A histidine marks this site on the target, a HotDog ACOT-type domain-containing protein from Chloroflexota. It sits in a loop just ahead of a helix that begins with two glycines, near an exposed strand edge. The binder is an 87-residue minibinder. All structures and changes in binding described here come from computation, not experiment.

Target sequence: MIEPAAKRVAKSAVVMSQLMLPSDANPWGNVHGGSIMKLVDSAAGVVAIRHCRTRVVTARMDEMSFLEPVFIGNVVTLKASVNDTGRTSLEVGVRVEAEDLRSGRTWHVGSAYLIFVSLDDDGKPVTVPPLLSETPDEQRRRLGARDRRTRRQR

Starting binder: MKFYAKDLGKVKLKDGSIIRNYLEVMVEYDEFTKEYTLSLFKIKGKQNPDGSWQALSVKKLDEVVVPKEEVDKVIKEYVDKGFELVS

At the start, the binder's F3, E24 and S87 surround that histidine, target H32. Binder M26, E28 and F41 cover the target helix at G34, M37 and K38. In the binder's fourth strand, L56 and V58 make backbone hydrogen bonds to target F66 and M64. Each mutant is compared with the baseline, the best design so far.

## Mutant 1

V58A+K81A+V86Y is predicted to boost binding and becomes the baseline. A58 gives up valine's contact with target G33 but keeps the packing on M37 and F66 and the backbone bond to M64. In the fifth strand, Y86 rests on target N26 and H32, where valine only grazed the loop. Helical position 81 stays clear of the target. The extra aromatic surface may help, but no mutation is isolated.

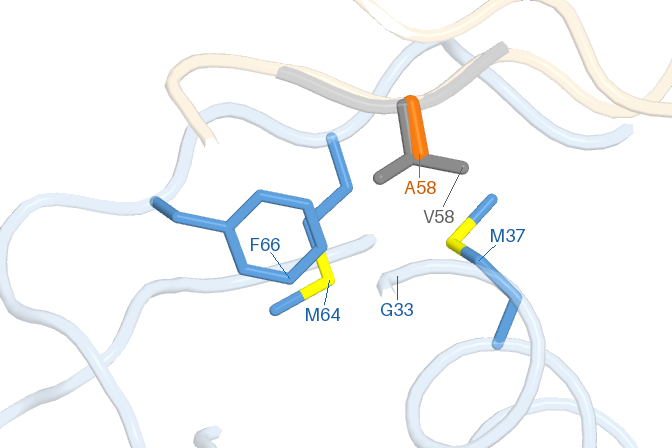
V58A near target G33, M37, M64 and F66, with the old side chain gray, the new one orange and target residues blue. Throughout, dashed lines are the polar contacts of just the one model drawn; the text counts only contacts that most of the models share.

## Mutant 2

F3H+E24R+E28I is predicted to be very harmful. No reliable pose emerges, so we can only reason from what is removed. Binder F3 packed on target H32, E24 hydrogen-bonded to H32 and the G34 backbone, and E28 formed a salt bridge with K38. Arginine probably suits E24's place poorly, since the start of a helix generally welcomes negative charge.

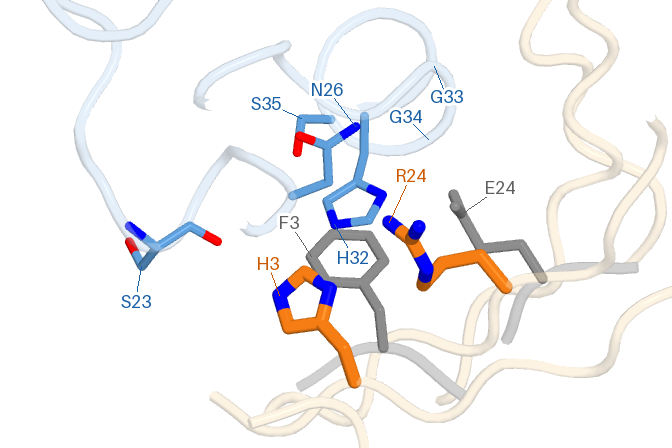
E24R and F3H laid onto the earlier pose, near target H32, G33 and G34.

## Mutant 3

With A55P alone, the modelled interface deteriorates. Proline packs on target F66 just as alanine did in this fourth-strand position. It restricts the backbone and removes an amide hydrogen, but the contacts do not explain the loss.

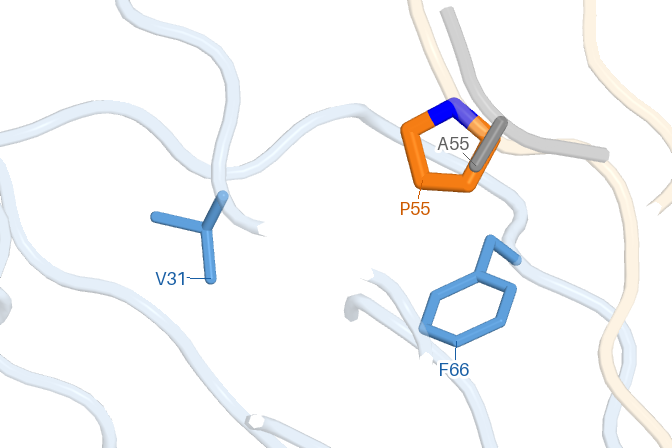
A55P beside target V31 and F66.

## Mutant 4

E24Q+I43K+A55L+S87R is predicted to diminish binding sharply, and the binder cannot be placed with confidence. Q24 lacks the charge glutamate offered target H32 and G34, while R87 replaces a small hydrogen-bond partner of H32. K43 puts a charge where isoleucine skimmed G33 and G34, and L55 adds bulk by F66. A more positive surface may suit this helix start badly, though the causes cannot be separated.

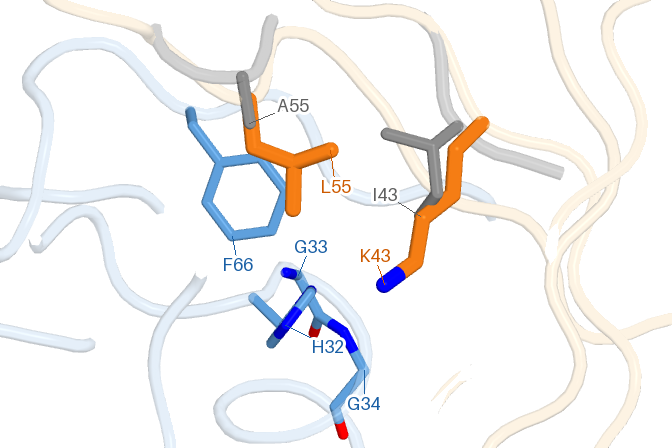
A55L and I43K laid onto the earlier pose, near target H32, G33, G34 and F66.

## Mutant 5

E24P+I43L+L56A+S87H is predicted to do severe harm. Again there is no trustworthy pose. Proline cannot make E24's side-chain hydrogen bonds and fits poorly within a strand, and H87 crowds a ring into serine's place by target H32. I43L is conservative, and A56 could in principle keep the backbone pairing with target F66, so positions 24 and 87 are the likelier suspects.

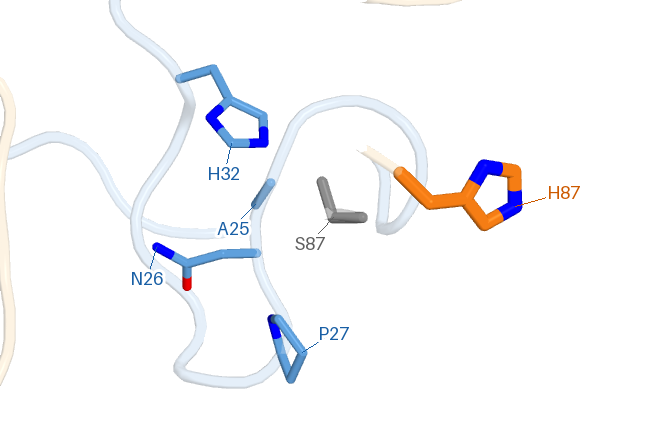
S87H near target A25, N26, P27 and H32.

## Mutant 6

Q54R+A55L+A58V is predicted to be harmless, with no gain, so the baseline stands. R54 keeps the packing on target P69 and adds a hydrogen bond to the L67 backbone. L55 still touches target F66, and V58 recovers G33. Unless opposing effects cancel, this stretch tolerates some extra bulk, which suggests A55L was not the main trouble in mutant 4.

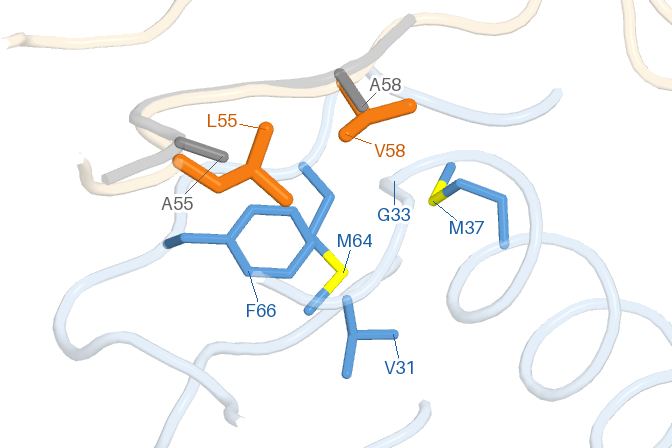
A58V and A55L beside target V31, G33, M37, M64 and F66.

## Mutant 7

The modelled interface deteriorates greatly with F41Y+S57G. In the third strand, Y41 covers target G34 and M37 as phenylalanine did, but brings a hydroxyl to a nonpolar patch. G57 loses serine's hydrogen bond and packing with target E63 and only brushes M64, S65 and F66. Glycine may also loosen the pairing strand. Either change could be responsible.

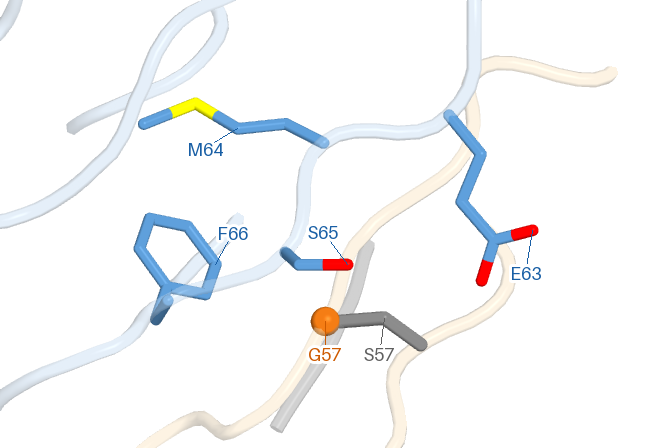
S57G opposite target E63, M64, S65 and F66.

## Mutant 8

F41I+W53F+K59R+Y86R is predicted to diminish binding. I41 scarcely reaches target G34 and M37, plausibly because a flat ring covers a glycine surface better. F53 keeps the backbone bond to target N30 but loses the packing there. R86 leaves target N26 and H32 and just grazes P27, while R59 stays against E63. The interface is thinner in several places at once.

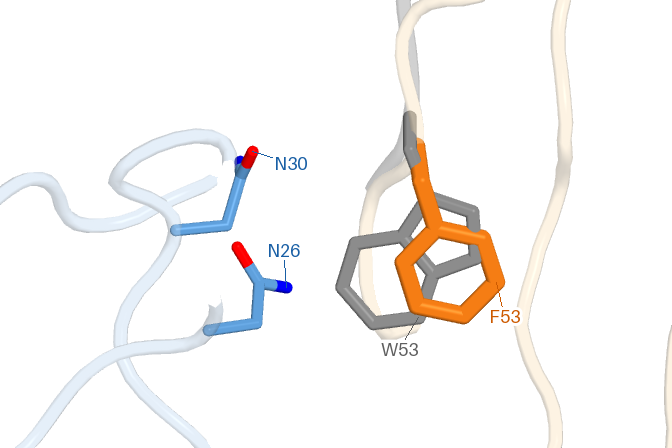
W53F near target N26 and N30.

## Mutant 9

E24D+S57R is predicted to be harmful. D24 still bonds to target H32, but the shorter acid no longer reaches the G34 backbone, and binder S87 also loses its bond to H32. R57 gains a salt bridge with target E63 and a hydrogen bond to S65. Such exposed polar contacts compete with water and may not repay the losses near the histidine.

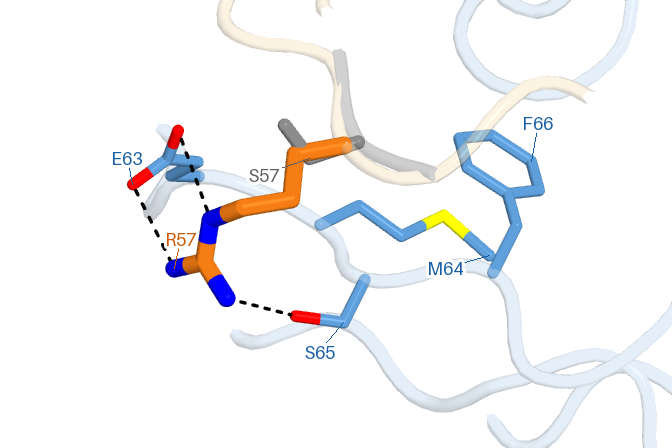
S57R opposite target E63, M64, S65 and F66.

## Mutant 10

For F3L+S57K+K59R+K60V, the modelled interface deteriorates badly. L3, R59 and V60 keep their predecessors' contacts with target H32, E63 and M61, respectively, and K57 trades a hydrogen bond for a salt bridge to E63. Elsewhere, binder R20 and Y22 meet target W28 and binder S39 bonds to K38, while Y86 and S87 let go of H32. The binder seems to shift, weakening its hold on the histidine.

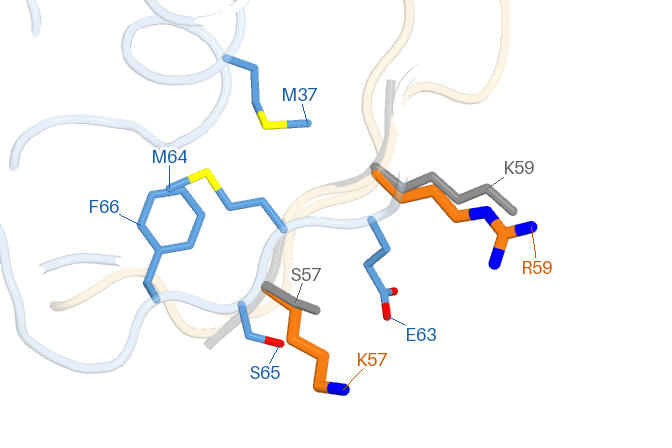
S57K and K59R near target M37, E63, S65 and F66.

## Mutant 11

F3Y+L13E+M26F is predicted to diminish binding greatly. Y3 stays on target H32 and E13 has no steady contact, but F26, in the second strand, leaves K38 for H32 while still touching G34. Binder W53 reaches target N26 and K60 pairs with D41, yet F41 loses G34, and Y86 and S87 lose H32. A rigid ring may fit the helix less well than flexible methionine.

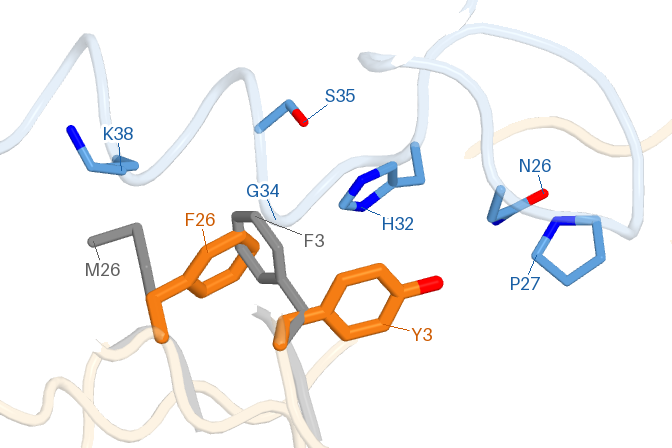
M26F and F3Y, with the old binder laid onto the new pose, near target H32, G34 and K38.

## Mutant 12

A5S+A55P is predicted to be helpful and is carried forward. P55 packs on target F66 as alanine did, and S5, in the first strand, makes no steady contact. A55P alone was unfavorable on this same baseline, so A5S separates the two results. The contacts do not show why; the effect may be indirect or reflect variability in the predictions.

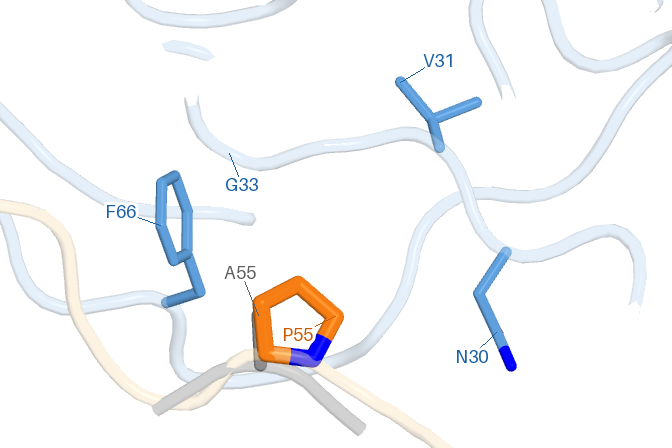
A55P near target N30, V31, G33 and F66.

## Mutant 13

The modelled interface improves with L13K+Q47K+K68E+Y86V, giving a new baseline. Positions 13, 47 and 68 have no steady target contact before or after. V86 touches only target P27, whereas tyrosine had come to span N26, P27, W28 and H32. Tyrosine is therefore dispensable here, although the contacts leave the gain unexplained.

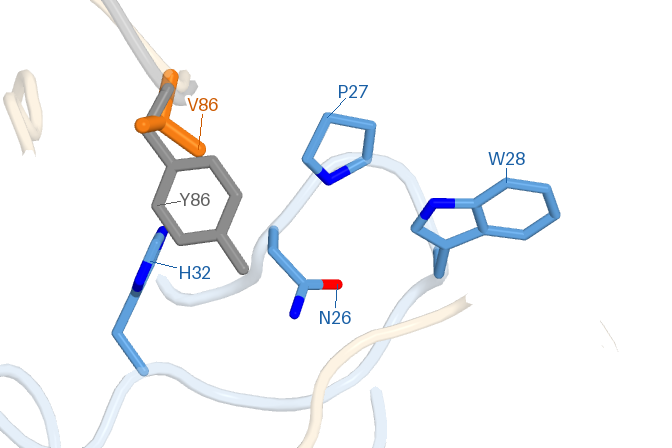
Y86V beside target N26, P27, W28 and H32.

## Mutant 14

W53L is predicted to boost binding and is kept. In the current baseline, tryptophan offers a backbone hydrogen bond to target N26. Leucine retains it, adds a backbone bond to N30 and packs on W28, while the contact with target G33 passes from binder P55 to A58. This lone mutation earns the credit, perhaps because a compact side chain lets the strand settle against the loop.

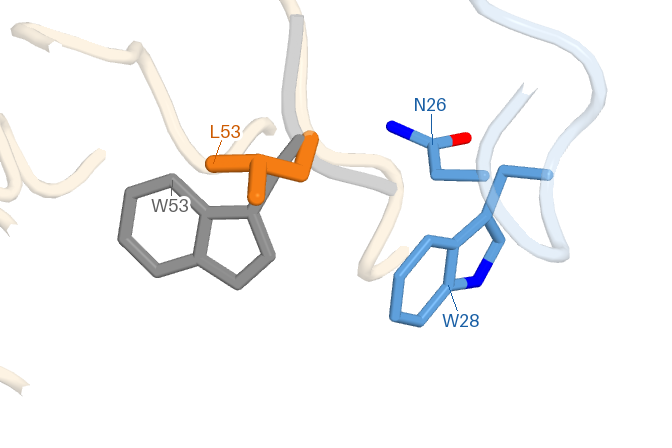
W53L beside target N26 and W28.

## Mutant 15

M26F+G51P is predicted to be highly harmful. P51 packs on target W28, which glycine hardly touched, but F26 loses G34 and keeps only K38. Binder E28 stops packing on K38, and the binder's own E63 forms a salt bridge with it. Both mutants carrying F26 disturb the helix contacts, suggesting a poor fit, though neither tests it alone.

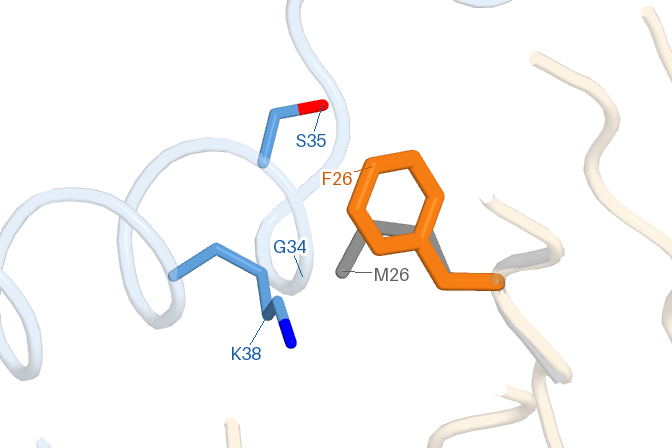
M26F against target G34, S35 and K38.

## Mutant 16

Q54K is predicted to diminish binding. Lysine packs on target P69 as glutamine did, and binder E24 even regains its bond to the G34 backbone, so the contacts offer no explanation. Arginine was tolerated here in mutant 6, which argues against simply blaming positive charge.

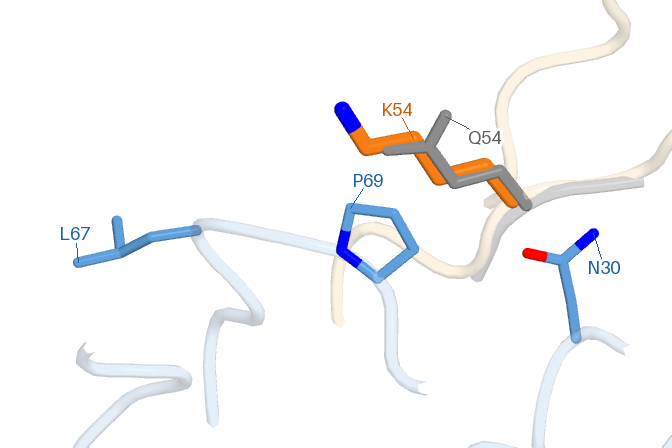
Q54K near target N30, L67 and P69.

## What this target wants

The best design is mutant 14, predicted to bind far better than the start. It carries A5S+L13K+Q47K+W53L+A55P+V58A+K68E+K81A, with position 86 back to valine.

Final binder: MKFYSKDLGKVKKKDGSIIRNYLEVMVEYDEFTKEYTLSLFKIKGKKNPDGSLQPLSAKKLDEVVVPEEEVDKVIKEYVDAGFELVS

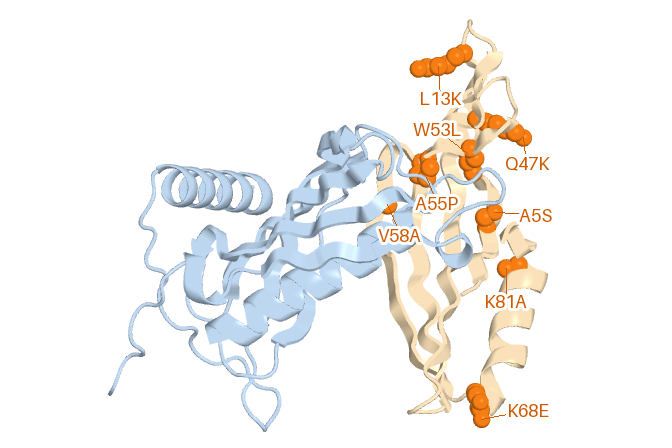
The final complex, with the target pale blue, the binder pale orange and side chains that differ from the start as orange spheres.

The predictions favor enclosing target H32 with phenylalanine at binder position 3, glutamate at 24 and a small hydrogen-bonding serine at 87. Over the target helix, they favor flexible methionine at 26, a nonpolar ring at 41 and an acid at 28 facing K38. Every mutant altering these positions fares worse, though always with other mutations present.

Along the target's strand edge, they favor backbone pairing from binder 56 and 58 to F66 and M64, with a small nonpolar residue at 58 and serine at 57 facing E63. Leucine at 53, against the target's W28 loop, is the clearest single gain. Glutamine suits 54, while proline at 55 depends on context.

The predictions argue against lysine at 54 and, less directly, against a ring at 26, glycine or long basic residues at 57, and gaining peripheral salt bridges at the expense of the contacts around target H32.